# Minibinder design against a bacterial GlcNAc-PI de-N-acetylase family protein

The target is a GlcNAc-PI de-N-acetylase family protein from bacteria.

Target sequence: MYRRIQPHFVLTHSLQDPYNYDHPLASHLAQEARIIAQAEGYRPGEKIVAAPPVYCFEPHQPEQCNWKPDVLLDITAVWEKKYQAIQCMQGQEHLWEYYTRVALQRGVQAKRNIGITAARDIVHGEAFQSIFPRVTENLA

Starting binder: MILFVLRDGSVTVFVLSSDDDDDSVIHLPPDEDGRPNQITVPDDDDTIVLLFDEDGRVVSVVVMPN

All structures and binding effects described here are computed predictions, not experimental measurements.

## The paired strand and the flanking helices

Round 1 makes L6→Q + V59→I in the starting binder, and predicted binding is unchanged. Binder L6, on strand 1, only grazes the target, whereas the glutamine lies against target I5 and hydrogen-bonds to its backbone. On strand 6, the isoleucine rests on target V78 just as the valine does. Neither mutation is kept.

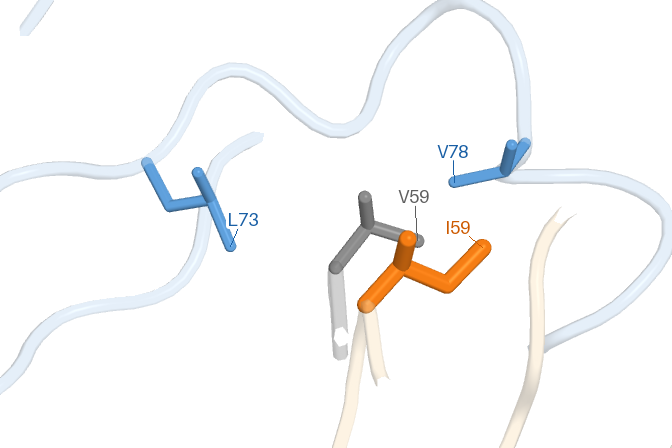
V59→I beside target L73 and V78, with the old side chain in gray, the new one in orange and target residues in blue. Each close-up shows one of several predicted models, with close polar atoms joined by dashes; the text counts only contacts that most of the models share.

Round 2, L51→V + V61→K, also leaves predicted binding where it is. The shorter valine on strand 5 still reaches target K81 and K82. The lysine on strand 6 keeps the contact with target F57 and adds a salt bridge to target E126, whose benefit may be offset by the cost of stripping water from the charges. The starting design stays.

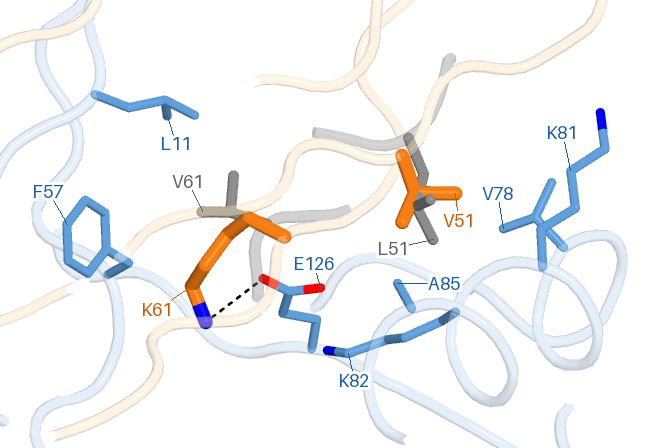
L51→V + V61→K among target residues including F57, K81, K82 and E126.

In round 3, L16→G + N37→S has no appreciable effect on predicted binding. Glycine removes a binder loop's contact with the target helix at L25, A26 and L29, while binder position 37 only brushes target K81 before and after. The leucine's packing may therefore contribute little. The pair is set aside.

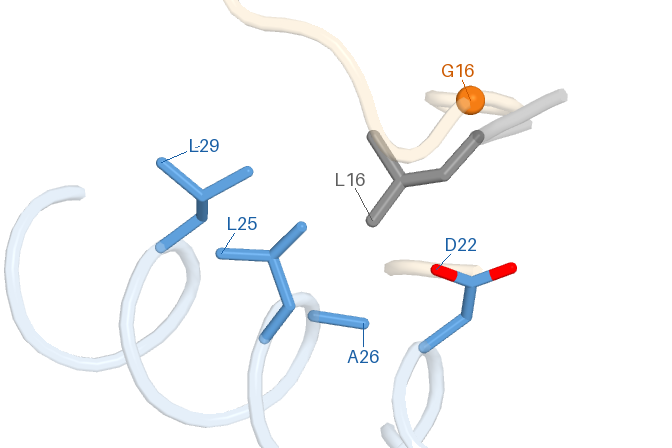
L16→G opposite target D22, L25, A26 and L29.

Round 4 tries F4→W + L6→A on strand 1, and predicted binding stays about the same. Like the phenylalanine, the tryptophan touches target P7 and V10, but it trades target I5 and A33 for Y2. The alanine picks up target I5, and binder R7 gains a backbone hydrogen bond to target Q6. Gains and losses appear to cancel, and neither mutation is retained.

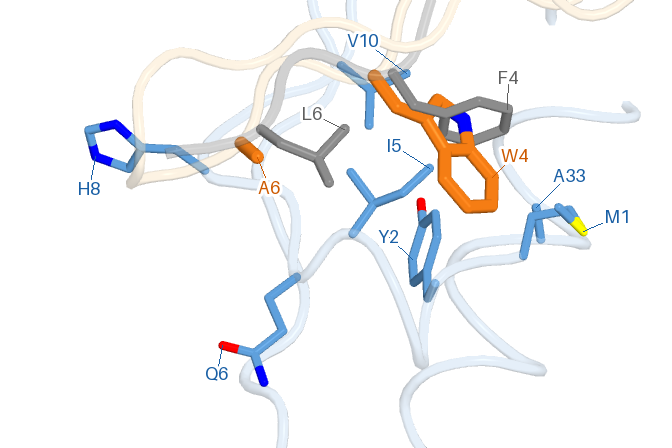
F4→W + L6→A with nearby target residues, including Y2, I5, Q6, V10 and A33.

With L51→V + F52→Y in round 5, predicted binding is again unchanged. Valine preserves the leucine's packing against target K81 and K82. Binder position 52 goes from a faint contact with target K81 to a backbone hydrogen bond. The starting sequence remains the best design so far.

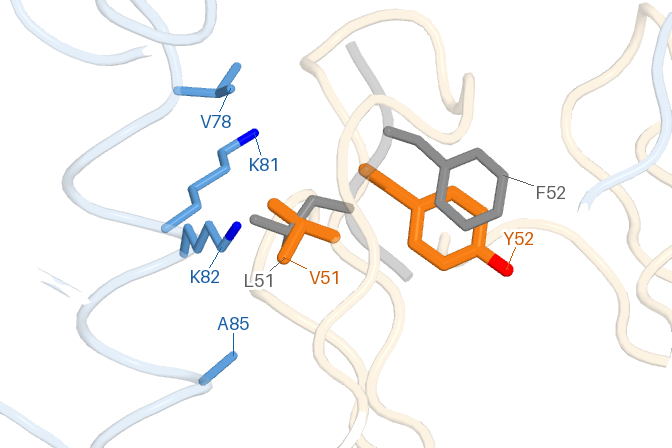
L51→V + F52→Y alongside target V78, K81, K82 and A85.

Round 6 makes V49→T, which is predicted to strengthen binding. This strand 5 valine hardly reaches target A85, and the threonine has no lasting target contact, so direct contacts do not explain the gain. Elsewhere, binder V61, M64 and P65 gain packing against target F128, I86 and Y99 respectively, while binder S60 loses its hydrogen bond to target K82. Swapping a methyl for a hydroxyl may let strand 6 settle differently. T49 is carried forward in the new best design so far.

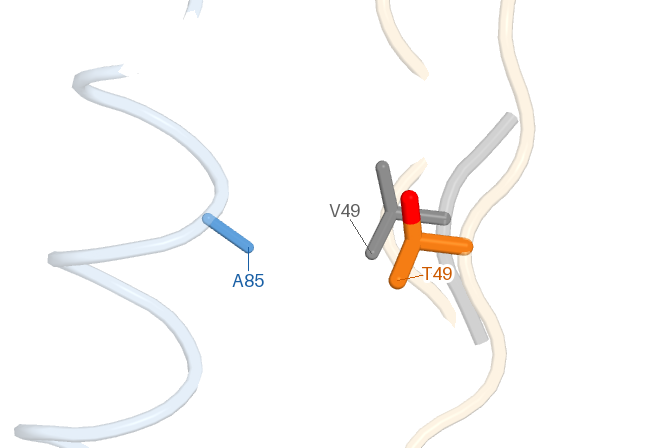
V49→T near target A85.

Round 7 adds L6→F to that design, with no real change in predicted binding. The binder shifts: unlike the loosely placed leucine, the phenylalanine pairs its backbone with target F9 and lies against target F9 and L11. Binder F4 now pairs with target L11, and binder M1 loses its hydrogen bonds to target T12 and H13. Strand 1 seems to slide into a different but comparable register. The mutation is not kept.

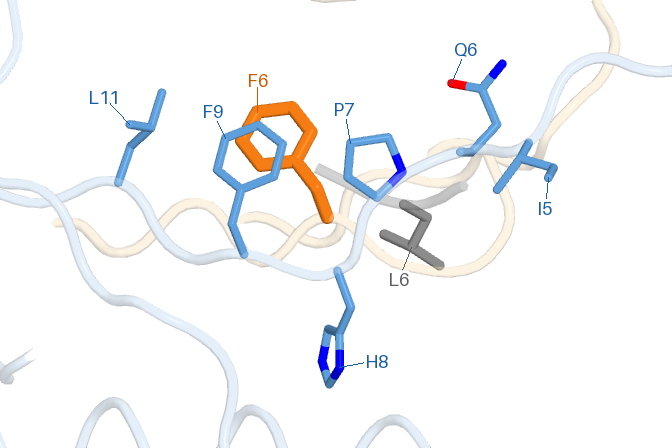
L6→F beside the target stretch from I5 to F9, and target L11.

Predicted binding is unchanged by L51→M in round 8. The flexible methionine meets target K81 and K82 as leucine does, probably because the long hydrocarbon stems of these lysines accept nonpolar partners of several shapes. Leucine stays.

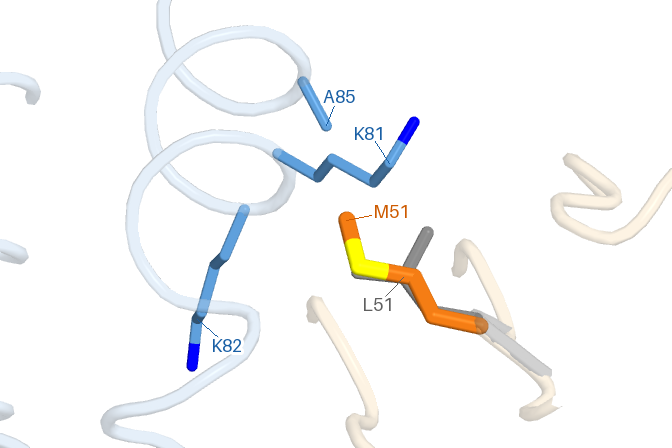
L51→M facing target K81, K82 and A85.

Round 9 combines D46→W + L51→N on strand 5, and predicted binding is greatly reduced. Tryptophan replaces the aspartate's hydrogen bond to target H23 with packing, and the polar asparagine keeps target K81 but lets go of K82. Binder D45 and S60 lose their hydrogen bonds to target N20 and E126, and binder I48 leaves target F57. Bulk at a polar site, polarity at a packing site, or both could be responsible. Both mutations are dropped.

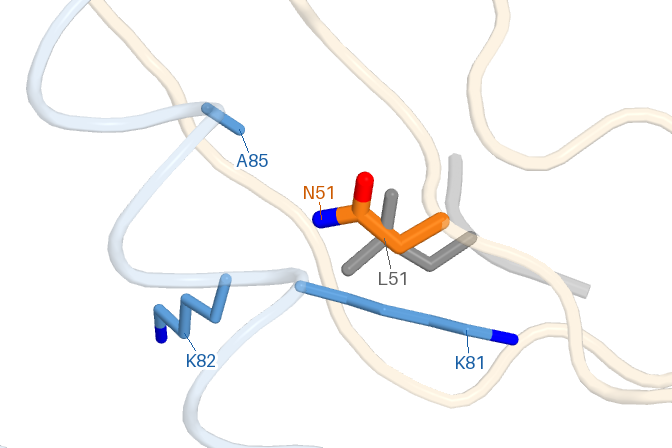
L51→N next to target K81, K82 and A85.

## Strands 1 and 6 and the surface around target F57

In round 10, L3→F + Q38→M is predicted to strengthen binding. The phenylalanine keeps the leucine's backbone pairing and packing with target L11 and also reaches target F57, a suitable partner for an aromatic ring. On strand 4, where glutamine has no persistent contact, methionine settles against target A85. Binder S60 also regains its hydrogen bond to target K82. Added nonpolar contact plausibly helps, though neither mutation can be credited alone. Both join T49 in the best design so far.

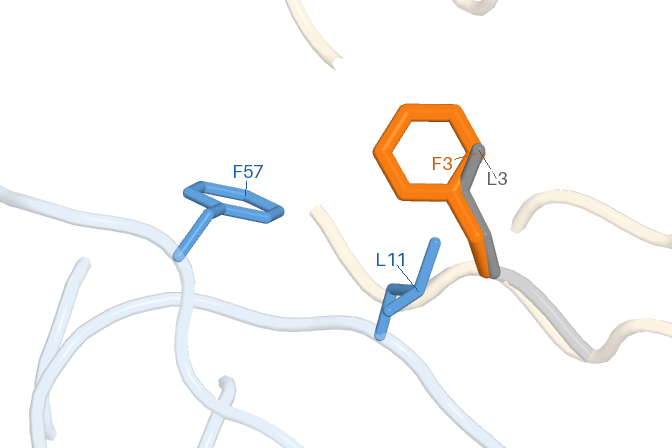
L3→F with target L11 and F57.

Round 11 introduces F4→W + M64→I, and predicted binding is reduced. The tryptophan holds target I5, P7 and A33 but loses V10. On strand 6, the isoleucine keeps target M89 and exchanges target L95 for Y99. Since tryptophan is tolerated in round 4, any cost of its larger ring would seem to depend on the surrounding sequence. The pair is discarded.

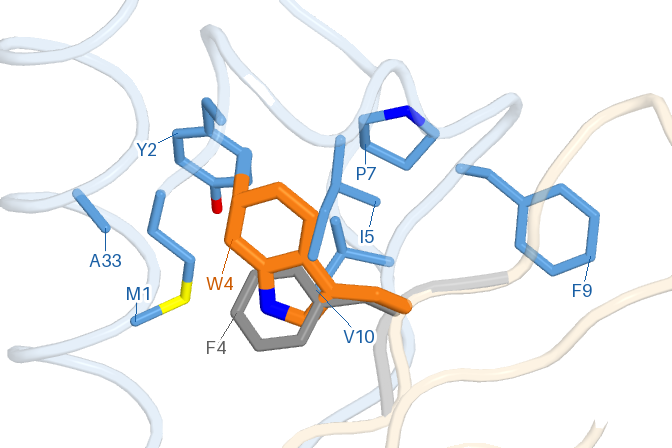
F4→W surrounded by target residues including I5, P7, V10 and A33.

I2→V, in round 12, makes little difference to predicted binding. The shorter strand 1 side chain still sits on target A26 and A30, giving up target L29 and touching T12 instead. Binder L16 also loses target L29, which suggests, as in round 3, that covering this residue is not critical. Isoleucine is retained.

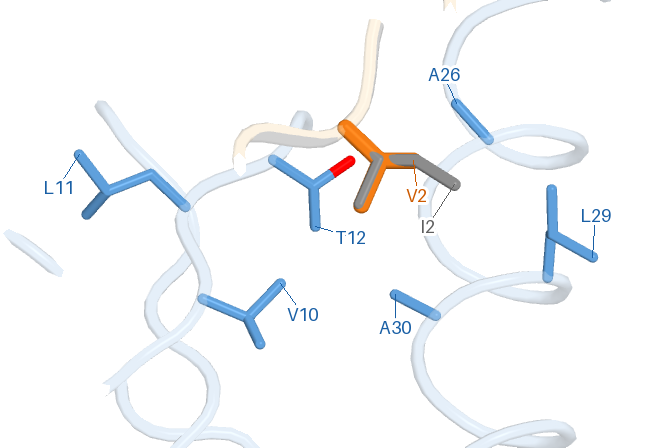
I2→V among target residues including T12, A26, L29 and A30.

Round 13 tests R7→Q, and predicted binding holds level. The arginine, in the loop after strand 1, lies against target H8, which the shorter glutamine scarcely reaches. Neither that contact nor the positive charge appears essential. The best design so far keeps arginine.

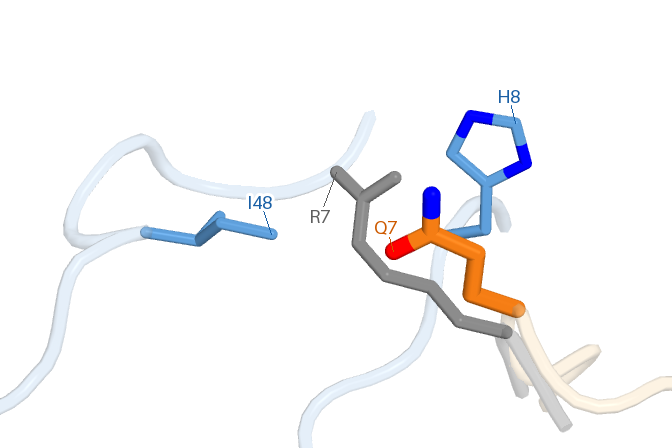
R7→Q with target H8 and I48.

The mutation in round 14, P65→Q, is predicted to weaken binding. Both residues rest against target H60 from the end of strand 6, and glutamine even adds a hydrogen bond to it, so the contacts do not account for the loss. One possibility is that the proline ring restrains the backbone in a useful shape. Proline stays.

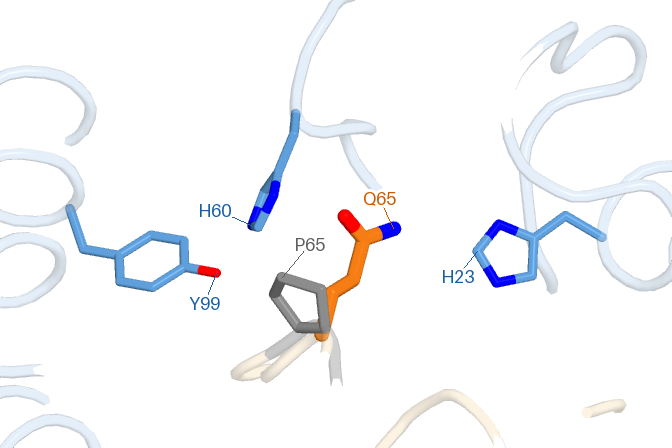
P65→Q near target H23, H60 and Y99.

Round 15 makes V5→I + L6→F, and predicted binding is improved. The new isoleucine preserves the valine's backbone pairing with target H8 and F9 and its packing against F9. The phenylalanine turns a glancing contact into packing along target I5, Q6 and P7, while binder F4 gives up target I5.

Here the ring covers the target loop without the shift seen in round 7. The neighbouring isoleucine may help hold the register, but F3 and M38 have also entered the binder since then, so the cause is uncertain. Both mutations are carried forward.

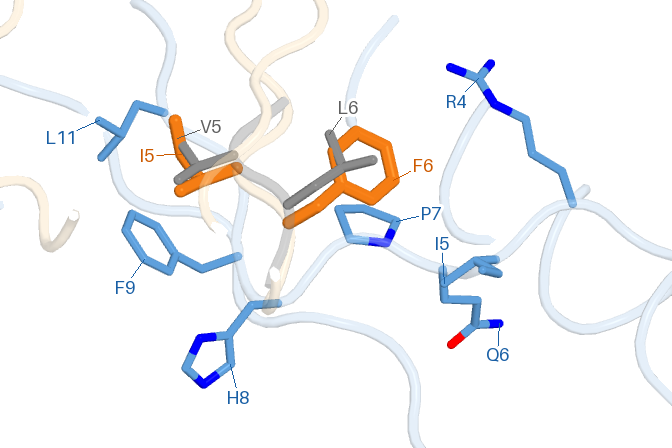
V5→I + L6→F along the target stretch from R4 to F9, and target L11.

In round 16, M64→I alone leaves predicted binding unchanged. The isoleucine keeps the methionine's contact with target M89 and adds target Y99. This hints that the loss in round 11 comes from the tryptophan or from the combination, although the rest of the binder now differs. Methionine remains.

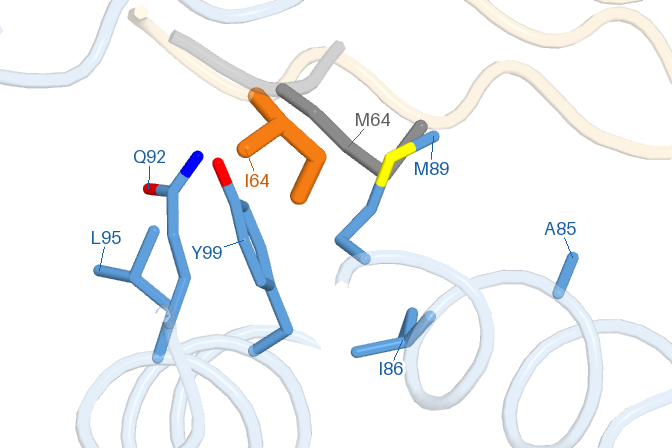
M64→I among target residues including I86, M89, L95 and Y99.

Round 17 pairs F6→I + V63→I, which is predicted to weaken binding sharply. The binder shifts, and its position 6 leaves target I5, Q6 and P7 to pair with target F9 and lie against F9 and L11. Binder M1 loses its hydrogen bonds to target T12 and H13, and binder I2 leaves target A26. At position 63, isoleucine keeps the valine's contacts with target F57 and Y99 and adds target H60.

A similar slide carries no predicted penalty in round 7, so the shift alone is an incomplete explanation. Losing the ring's loop contacts or crowding strand 6 may contribute. Neither mutation is kept.

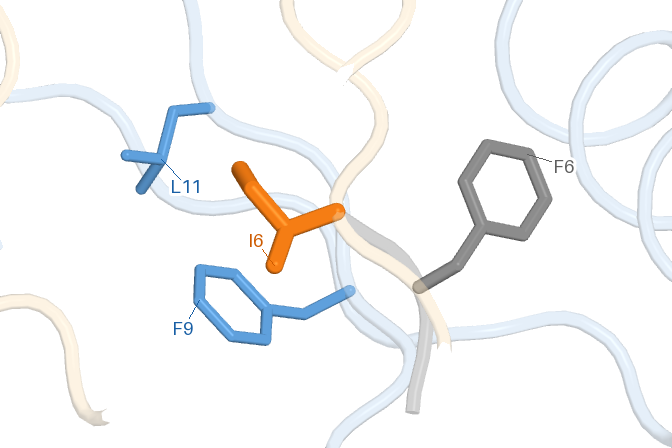
F6→I near target F9 and L11, with the previous binder laid onto the new pose.

## The whole interface

The best design overall comes from round 15. It carries L3→F + V5→I + L6→F + Q38→M + V49→T, and its predicted binding is greatly improved over the start, with a confidently modelled interface.

Final binder: MIFFIFRDGSVTVFVLSSDDDDDSVIHLPPDEDGRPNMITVPDDDDTITLLFDEDGRVVSVVVMPN

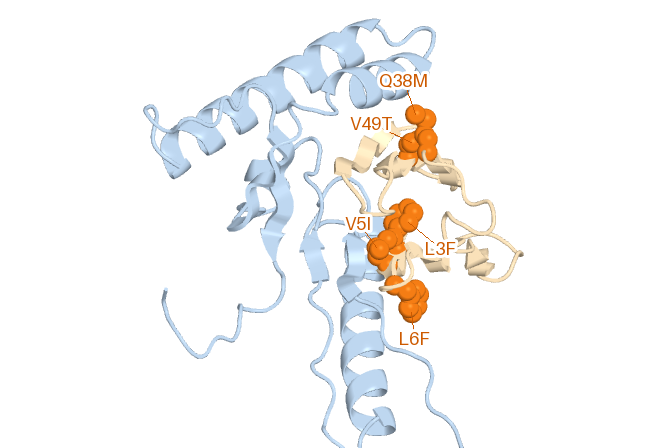
The whole final complex, with the target in pale blue, the binder in pale orange and side chains that differ from the start as orange spheres.

The predictions favor a binder whose first strand pairs with target H8, F9 and L11 through the backbone of positions 3 and 5, and presents nonpolar side chains. The preferred set has phenylalanine at 3 spanning target L11 and F57, phenylalanine at 4 against target P7, V10 and A33, isoleucine at 5 on target F9, and phenylalanine at 6 over target I5 to P7.

Strand 6 supplies the other main surface. The favored designs have serine at 60 hydrogen-bonding to target K82 and E126, nonpolar residues against target F57, V78, I86 and M89, and proline at 65 beside target H60. Nearby, they have methionine at 38 on target A85, aspartate at 46 for target H23, and a nonpolar side chain at 51 for target K81 and K82. Threonine at 49 is the only mutation predicted to help on its own, apparently indirectly.

The predictions argue against glutamine at binder position 65 and against the combinations F4→W + M64→I, D46→W + L51→N and F6→I + V63→I, the latter two most strongly. They also give little reason to chase an extra hydrogen bond or salt bridge for its own sake, since those added at binder positions 6, 52, 61 and 65 come with no gain in predicted binding.